Antibody Fv variants against a Sphingobacterium TonB C-terminal domain-containing protein

Target sequence: MKWWLFAFLLSVTCGMLFAQASRDSLIVYDVDTHAQFKGGITGWNLFVRDNLDIRDLVNSMDSTAYVDYGLKQTAIIEFTVCEDGVVCDIEIVNKDKISPEFAEEALRVMNRSPKWTPALKNGKAVRTRFKQSIVAVL

Starting Fv: VH: QVQLQQWGAGLLKPSETLSLTCAVYGGSLSNYHWSWIRQPPGKGLEWIGEIYGKSRTRYNPSLKSRVTMSVDTSKNQFSLKVSSVTAADTAVYFCARINYNRGDESVWGKGTTVTVSS VL: QSVLTQPPSASGTPGQRVSISCSGSSSNIGSNNVWWYQQLPGTAPKLLIFYNDDRPSGVPDRFSGSKSGTSASLAISGLRSEDEADYYCAAKESSTKGDVFGTGTKVTVL

This is the structural model for those sequences.
């Protein structure tokens, strides 16, 4: 409880008690080198292409999903790149604008992510929050 | 550390159904792909299939008509069934957690020897 | 019917470098990352290399992987008697979204 309250005091603005030492309290926002996907944007695009199952997604959606969400859906994903490069704390921040099936598929794909090159501050690997998108054209 | 324990009937007659179970200890089934792989005596590895969640499956096309995988979330277990077995299904069967991109998530069971009598 | 082709055997003396090739097609190795397993007799496969050239924790750096075009290679430098095992490459097959394994290579330490 004690170090948790300390982390809460450092973040000040939320008003809600974060579940124990919110990992957000350990995020470094001002970094010397940003986290990077292996192979950069080209590597990211290949990773999504190789892991996103469009056919299964189409087969799992009912006929009303195209009316509700359209033929092109974009999942906006926030996640943490940890000091060891592991992706964790994955959140689909626009779940209300995409089908539940695509949200689950985007989460599945993110859980397959390789390790990233972590962000650096003063020569040391640090945790940072990152945002990416996954696009599905159905 | 995640550990896998697997079991099932080791001796079958032709036409019977092979049924194997894999229990996951020290971790959850959620958010991972779970696989079955087999190895006939003196031969190489053959991928049978994988499951994600309760029903998202992929099967080796040569086995697809005879293979079913399932998950029991209440027991933290996943299972393999192979129907209409023949002597060609004699092998060591492995369960595994496989992530092509995160090698530290890779975990294998110790294998279950299955013999189909002729 | 996708299979990744490996030489059936390779050998070397202690301290030598041994390389194992893995040949596939545009729909597997050409489009997807490669992993390598070591299998000691009577045991389950152990992951040596994933994502073409990465090593899990605890795998010595004398094991290295590479990929070019539709082929991959595993190299074992500083060969030791404990490296005597079967080695398998693997990749996803894009047409089925399933896995394919190589035919296997038995490495013998002379």
């Amino acid at each position: 409880m004690k170090w948790w309250l300390f982390a809460f005091l450092l973040s000040v603005t939320c008003g809600m008690l974060f579940a124990q030492a919110s990992r957000d309290s350990l995020i470094v926002y001002d970094v010397d080198t940003h986290a990077q996907f292996k192979g950069g944007i080209t590597g990211w695009n290949l990773f999504v292409r190789d892991n996103l199952d469009i056919r299964d997604l189409v087969n799992s959606m009912d006929s009303t999903a195209y009316v509700d969400y359209g033929l092109k859906q974009t999942a906006i994903i926030e996640f943490t790149v940890c000091e060891d490069g592991v992706v964790c704390d994955i959140e689909i921040v626009n779940k209300d604008k995409i089908s539940p099936e695509f949200a689950e598929e985007a989460l599945r794909v993110m859980n397959r992510s390789p390790k990233w090159t972590p962000a650096l501050k003063n020569g040391k690997a640090v945790r940072t929050r990152f945002k990416q998108s996954i696009v599905a054209v159905l | 550390q995640v550990q896998l324990q697997q079991w099932g009937a080791g001796l079958l007659k032709p036409s019977e159904t092979l049924s194997l179970t894999c229990a996951v200890y020290g971790g959850s089934l959620s958010n991972y792909h779970w696989s079955w792989i087999r190895q006939p005596p003196g031969k190489g590895l053959e991928w049978i299939g994988e499951i994600y969640g309760k029903s998202r499956t992929r099967y080796n096309p040569s086995l697809k008509s005879r293979v079913t995988m399932s998950v029991d979330t209440s027991k933290n277990q996943f299972s393999l069934k192979v129907s209409s077995v023949t002597a060609a299904d004699t092998a060591v069967y492995f369960c595994a957690r496989i992530n092509y991109n995160r090698g530290d998530e890779s975990v294998w069971g110790k294998g279950t020897t299955v013999t189909v009598s002729s | 019917q996708s299979v990744l082709t490996q030489p059936p055997s390779a050998s070397g003396t202690p301290g030598q470098r041994v390389s194992i090739s893995c040949s596939g097609s545009s729909s597997n190795i050409g489009s997807n990352n490669v992993w390598w397993y070591q299998q000691l007799p009577g045991t389950a496969p152990k992951l040596l290399i994933f994502y073409n050239d990465d090593r899990p924790s605890g795998v010595p750096d004398r094991f290295s992987g590479s990929k070019s075009g539709t082929s991959a290679s595993l190299a074992i430098s500083g060969l030791r008697s404990e490296d005597e095992a079967d080695y398998y490459c693997a990749a996803k097959e894009s047409s089925t979204k399933g896995d394919v394994f190589g035919t296997g290579t038995k490495v013998t330490v002379l």

The site on this TonB C-terminal domain-containing protein centered on a helix carrying Glu104, Arg108, Asn111 and Arg112, and on the loop after it, from Ser113 to Lys115. An acidic patch, Asp53 and Asp56, lay alongside. Target residues are written without a prefix, while binder residues carry H: for the heavy chain or L: for the light chain, numbered sequentially along each chain. All structures and binding effects described here were computed, and none was measured.

In the starting model, H:His33 lay against Arg108 and Arg112, and CDR-H3 followed the end of the helix into the loop. In CDR-H2, H:Tyr52 hydrogen bonded to Glu104, while H:Arg56 and H:Arg58 paired with the acidic patch. CDR-L2 reached Lys38 and Pro114. Each variant was built on and compared with the template, meaning the best design up to that point, which was initially the starting Fv.

H:N101Y, in CDR-H3, was predicted to be harmless but brought no gain, so the template stayed. H:Asn101 had hydrogen bonded to the backbone of Arg112 and rested on Pro114. The tyrosine kept Pro114, spread onto Phe47 and Asp50, and hydrogen bonded to Asp50. However, the bond to Arg112 went, as did those from H:Asn99 and H:Arg102 to the backbones of Asn111 and Met110. The added packing may have roughly offset the lost polar contacts.

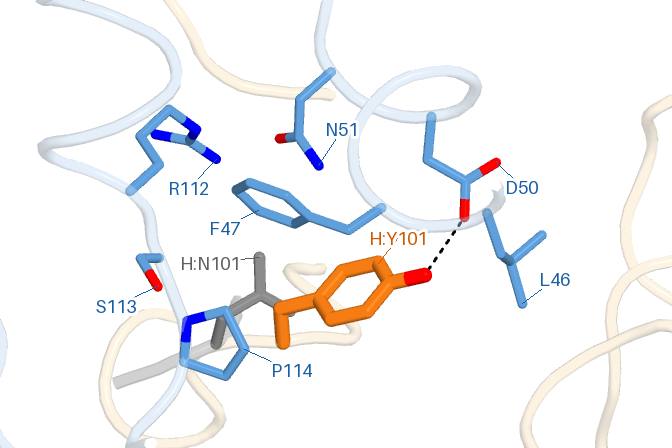
H:N101Y near target Phe47, Asp50, Arg112 and Pro114, with the old side chain in gray, the new one in orange and target residues in blue. The close-ups each come from a single predicted structure, whose polar contacts are dashed; the discussion ignores those that don't recur across predictions.

H:R58N, in CDR-H2, was computed to be unfavorable and was not kept. The arginine had formed salt bridges with Asp53 and Asp56, whereas the asparagine only grazed Arg55. A short, neutral amide probably lacked both the reach and the charge to engage the acidic patch, and a new salt bridge from H:Glu50 to Arg112 apparently did not compensate.

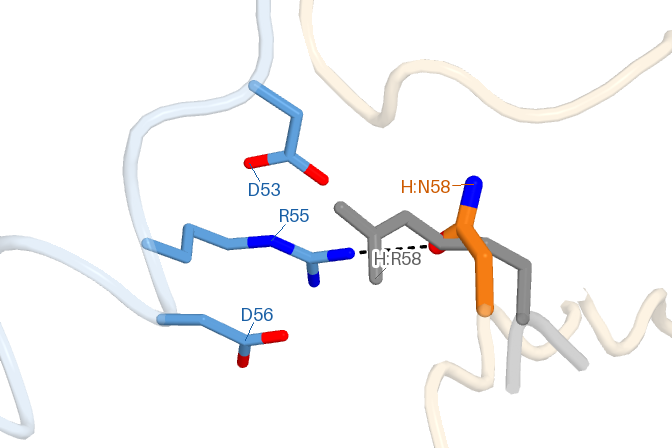
H:R58N with target Asp53, Arg55 and Asp56.

The CDR-H1 substitution H:H33E was predicted to be harmful, leaving the template unchanged. The histidine had packed against Arg108 and Arg112 and hydrogen bonded to them. Glutamate stayed in contact and formed salt bridges with these arginines, which looked like a good match. Elsewhere, though, H:Arg102 lost its hold on Met110 and Asn111, and L:Lys92 came close to the like-charged Arg112. One reading was that a ring suited this spot better than a carboxylate, which is costly to remove from water.

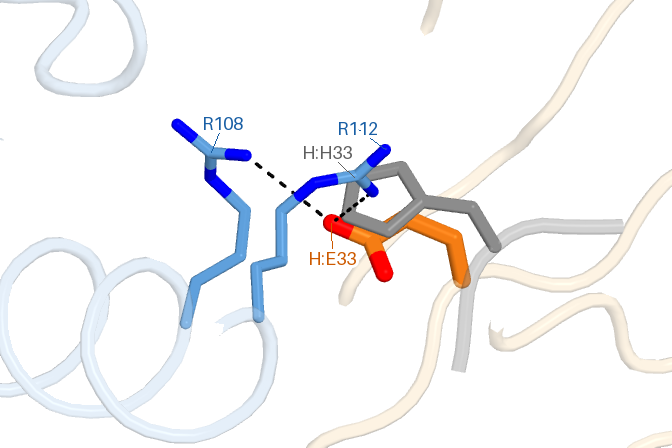
H:H33E beside target Arg108 and Arg112.

The variant H:N31W + H:Y52L + L:S31M was computed to be strongly unfavorable and was dropped. In the template, H:Asn31 had only brushed Asn111, and L:Ser31 had been similarly marginal at Arg49 and Asp50. H:Tyr52 had been more involved, bonding to Glu104 and leaning on Arg108. The variant could not be placed reliably on the target, so there were no new contacts to read. Loss of the aromatic ring was a plausible cause, but the substitutions could not be separated here.

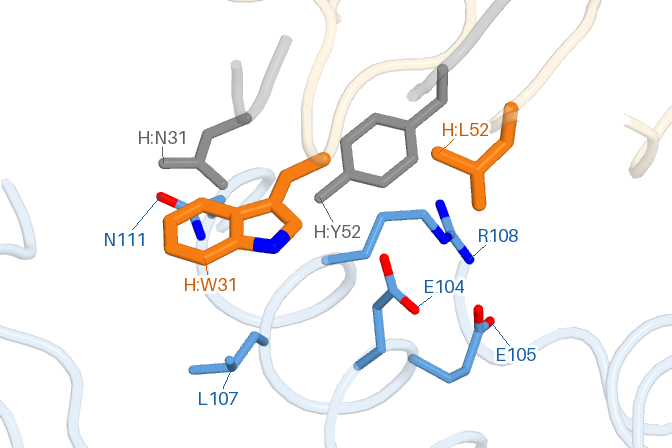
H:N31W + H:Y52L with target Glu104, Glu105, Leu107, Arg108 and Asn111.

H:N31D, in CDR-H1, was predicted to be harmful and was set aside. The aspartate sat more closely against Asn111 than the asparagine had, while H:Arg56 lost its salt bridge to Asp53 and its packing against Arg108. The substitution added a negative charge at the edge of the interface with little change in size, but the contacts did not clearly explain the result.

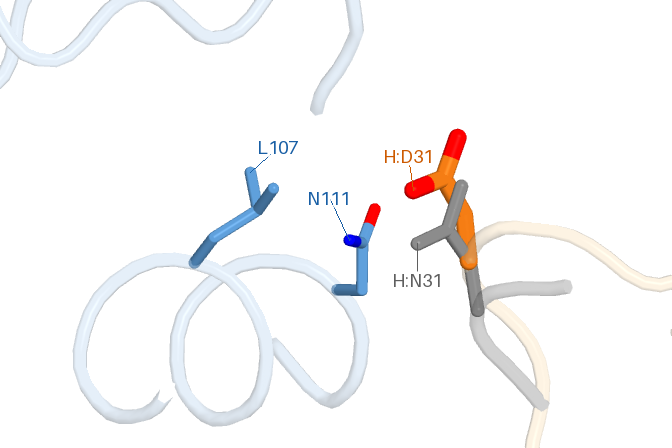
H:N31D next to target Leu107 and Asn111.

At the base of CDR-H3, H:I98R was computed to be highly unfavorable, and the template was retained. H:Ile98 had hydrogen bonded to Arg112 through its own backbone, and the variant gave no dependable model of the complex. A long, positive side chain may have fitted poorly here or disturbed the loop that presented this backbone.

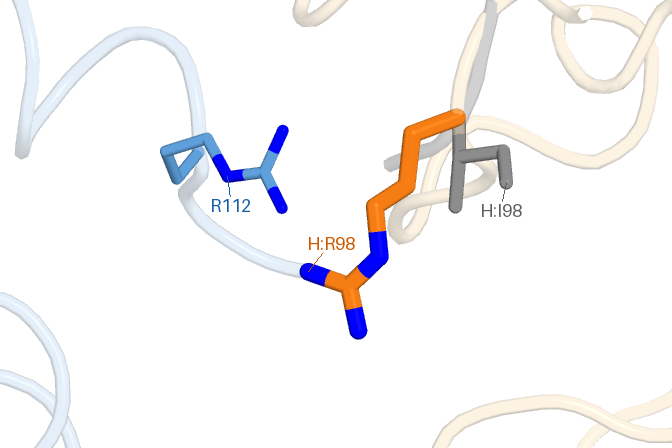
H:I98R near target Arg112, with the variant laid onto the template's pose.

H:I98A was predicted to be very harmful as well and was rejected. Again the binding geometry was uncertain, so the fate of the bond to Arg112 was unknown. Alanine adds neither bulk nor charge, which meant that repulsion from Arg112 could not account for both results at this position. More likely, the branched, hydrophobic isoleucine supported the shape of CDR-H3. A side chain can matter even when only its backbone meets the target.

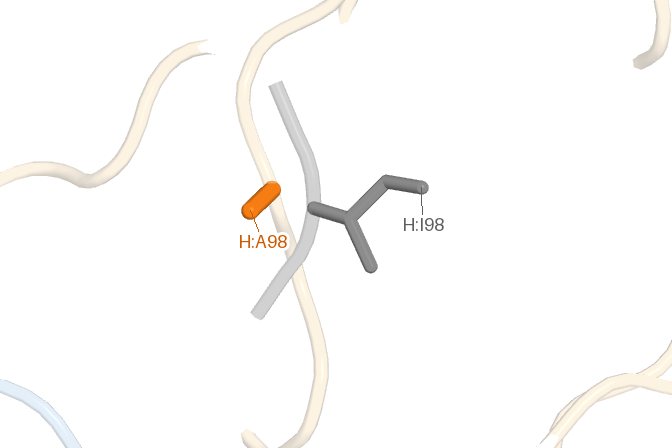
H:I98A, with no target residue near enough to be drawn.

H:R58K was predicted to be helpful, and this variant became the template. Where arginine had bridged to Asp53 and Asp56, lysine paired with Asp53 alone. The positive charge was preserved, but the contacts did not show why lysine came out ahead. H:Arg56 also lost its salt bridge to Asp53 and its packing against Arg108. The same losses had accompanied H:R58N and H:N31D, so they were unlikely to explain those results on their own.

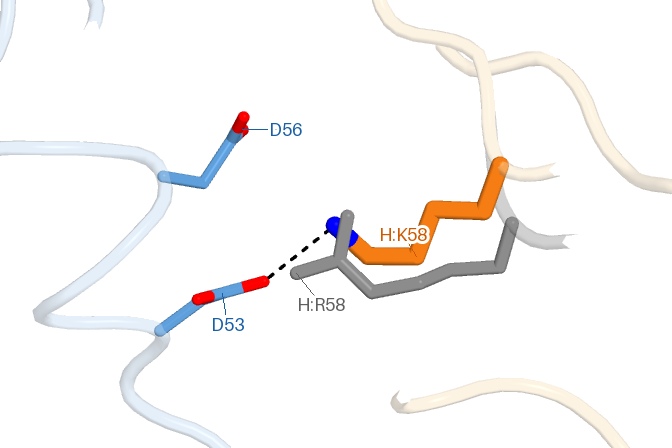
H:R58K with target Asp53 and Asp56.

At the same position, H:K58Y was computed to be unfavorable, so lysine stayed. The tyrosine packed against Asp53 and replaced the salt bridge with a hydrogen bond. New contacts appeared elsewhere, from H:Glu50 to Arg112 and from H:Arg56 to Glu101 and Glu105, without rescuing the variant. Together with the asparagine result, this suggested that the acidic patch preferred a positive partner to a neutral hydrogen bond donor.

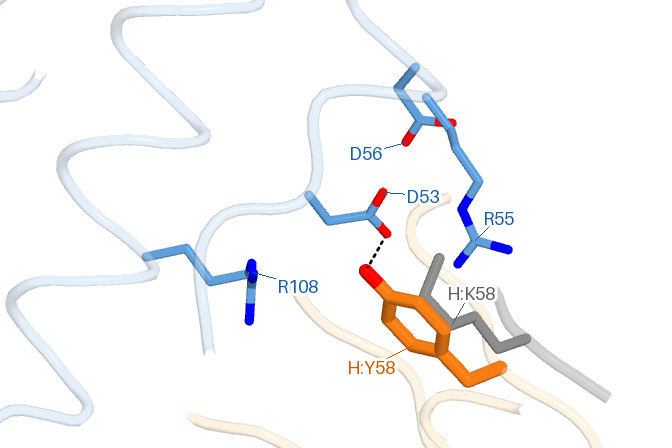
H:K58Y among target Asp53, Arg55, Asp56 and Arg108.

H:H33Y was computed to be favorable and joined H:R58K in the template. In the preceding template, the histidine had hydrogen bonded to Arg108 and lain against Arg108 and Arg112. Tyrosine kept that packing, extended it to Asn111 and hydrogen bonded to the backbone of Arg108. The pose shifted, bringing H:Tyr52 against Glu104 and Leu107 and into a hydrogen bond with Asn111, while H:Asn99 and H:Asn101 gave up contacts with Arg112. Aromatic rings pack well against arginine side chains, and the larger ring may have seated the heavy chain better along the helix.

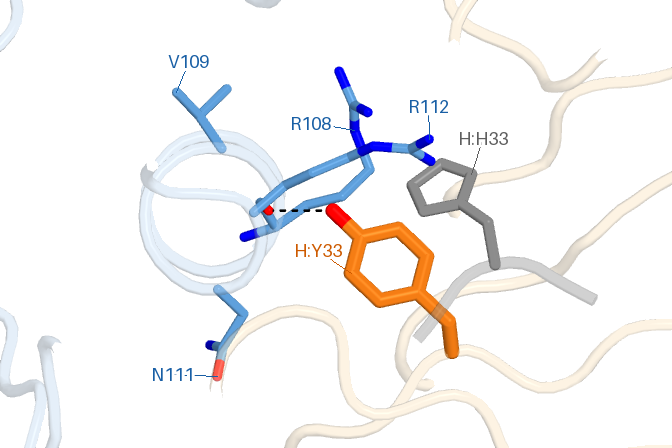
H:H33Y with target Arg108, Val109, Asn111 and Arg112.

On this template, H:N101W was predicted to be harmful and was not carried forward. H:Asn101 had by now formed hydrogen bonds to the backbones of Val87, Met110 and Ser113, and it rested on Asn111. Tryptophan instead lay against Phe37, Leu46, Phe47, Asp50 and Pro114, with the Fv in a different pose. This largely hydrophobic contact apparently did not repay the loss of the small amide's backbone bonds. Tyrosine had reached toward the same patch without benefit, though on an earlier template where the asparagine may have had less to lose.

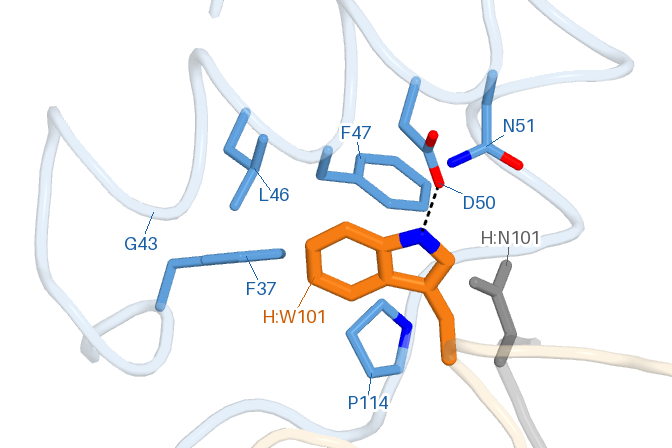
H:N101W near target Phe37, Leu46, Phe47, Asp50 and Pro114, with the old binder laid onto the new pose.

H:Y33A was computed to be strongly unfavorable, and tyrosine was kept. The substitution removed the ring that had covered Arg108, Asn111 and Arg112, and no trustworthy pose emerged. Tyrosine had improved on histidine, while glutamate and alanine had each fallen behind the ring they replaced. The series pointed to a need for aromatic surface at this position.

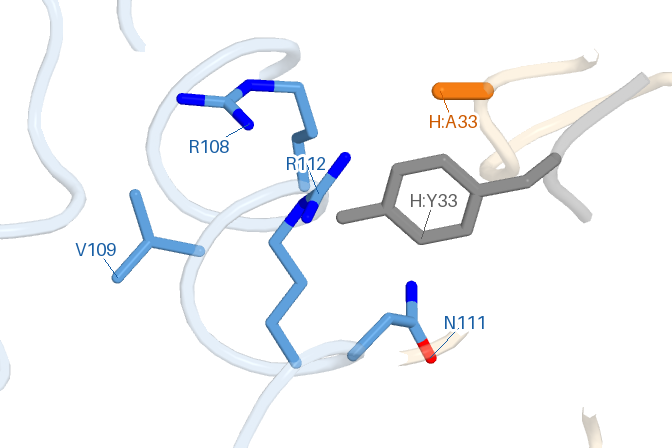
H:Y33A beside target Arg108, Val109, Asn111 and Arg112.

Made alone, H:Y52L was predicted to be very harmful and was discarded. The tyrosine had lain across Glu104, Leu107, Arg108 and Asn111 and hydrogen bonded to Asn111. With leucine, the complex could not be modelled with confidence. A branched aliphatic side chain was probably a poor substitute for a flat ring on this face of the helix. This substitution might also have been enough to explain the earlier combined variant, although the template had since changed.

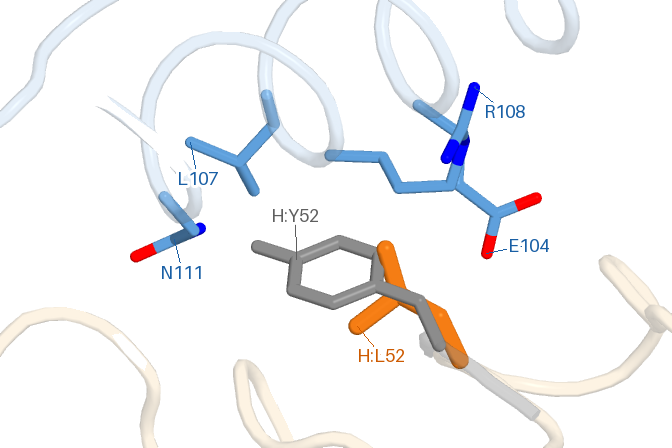
H:Y52L with target Glu104, Leu107, Arg108 and Asn111.

The combination H:Y52F + L:N33D + L:K92Y was predicted to be helpful and became the template. H:Phe52 kept the packing on Glu104, Leu107, Arg108 and Asn111 without the hydrogen bond to Asn111, suggesting that the ring mattered more than the hydroxyl. In CDR-L1, L:Asp33 only skimmed Pro114, as the asparagine had. In CDR-L3, L:Tyr92 preserved the lysine's bond to the Asp50 backbone and its packing against Asn51 and Arg112. It also added a hydrogen bond to Asn51 and removed a positive charge beside Arg112. Elsewhere, H:Arg56 gained contact with Leu57. The benefit could not be assigned to any single substitution.

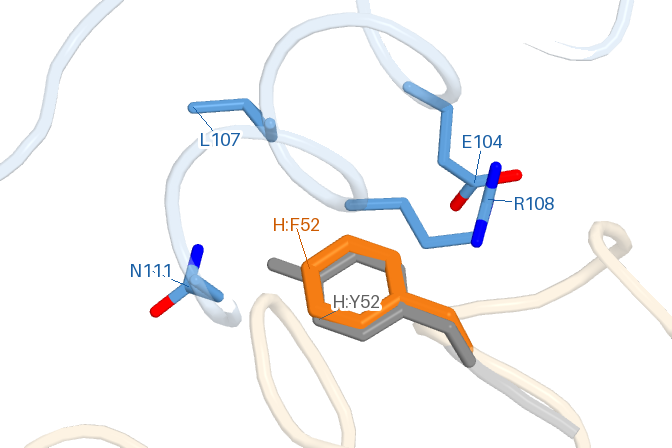
H:Y52F with target Glu104, Leu107, Arg108 and Asn111.

L:Y92L was predicted to be harmless, about level with the template, which was left as it was. Leucine still lay against Arg112 but lost the contacts with Asp50 and Asn51. The hydrogen bond from H:Tyr100 to Arg112 also disappeared, along with contacts from L:Ser94 and L:Lys97 to Asp50. The contacts did not explain why these losses cost so little. An uncharged side chain against Arg112 may have been sufficient.

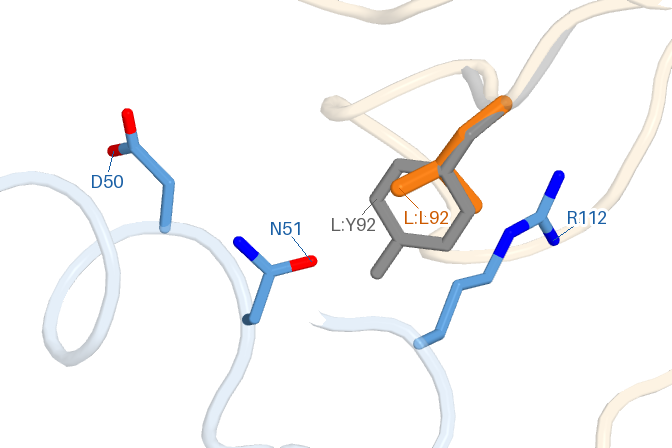
L:Y92L near target Asp50, Asn51 and Arg112.

The best design of the series carried H:H33Y + H:Y52F + H:R58K + L:N33D + L:K92Y. It was computed to be far more favorable than the starting Fv, and its interface was modelled with confidence.

Final Fv: VH: QVQLQQWGAGLLKPSETLSLTCAVYGGSLSNYYWSWIRQPPGKGLEWIGEIFGKSRTKYNPSLKSRVTMSVDTSKNQFSLKVSSVTAADTAVYFCARINYNRGDESVWGKGTTVTVSS VL: QSVLTQPPSASGTPGQRVSISCSGSSSNIGSNDVWWYQQLPGTAPKLLIFYNDDRPSGVPDRFSGSKSGTSASLAISGLRSEDEADYYCAAYESSTKGDVFGTGTKVTVL

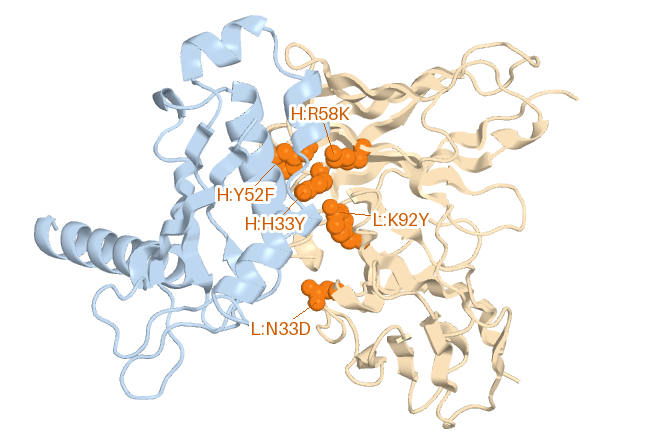
The whole final complex, with the target in pale blue, the binder in pale orange and the side chains that differ from the start as orange spheres.

Overall, the predictions favored aromatic rings against the target helix from Glu104 to Arg112: tyrosine at H:33, and phenylalanine or tyrosine at H:52. They favored a positive side chain at H:58, preferably lysine, which in the final model paired with Asp53 and Asp56. In CDR-H3 they supported keeping isoleucine at H:98, probably for loop shape, and asparagine at H:101 for its bonds to the target backbone. Tyrosine and leucine served about equally at L:92. The final model also held salt bridges from H:Arg56 to Asp56 and Glu105, H:Arg102 to Asp84, L:Asp54 to Lys115 and L:Asp99 to Arg112, though no variant tested those positions.

The changes most clearly to avoid, by these predictions, were alanine at H:33, leucine at H:52, and arginine or alanine at H:98. Glutamate at H:33, aspartate at H:31, asparagine or tyrosine at H:58 and tryptophan at H:101 carried smaller predicted costs, even where they made attractive new contacts.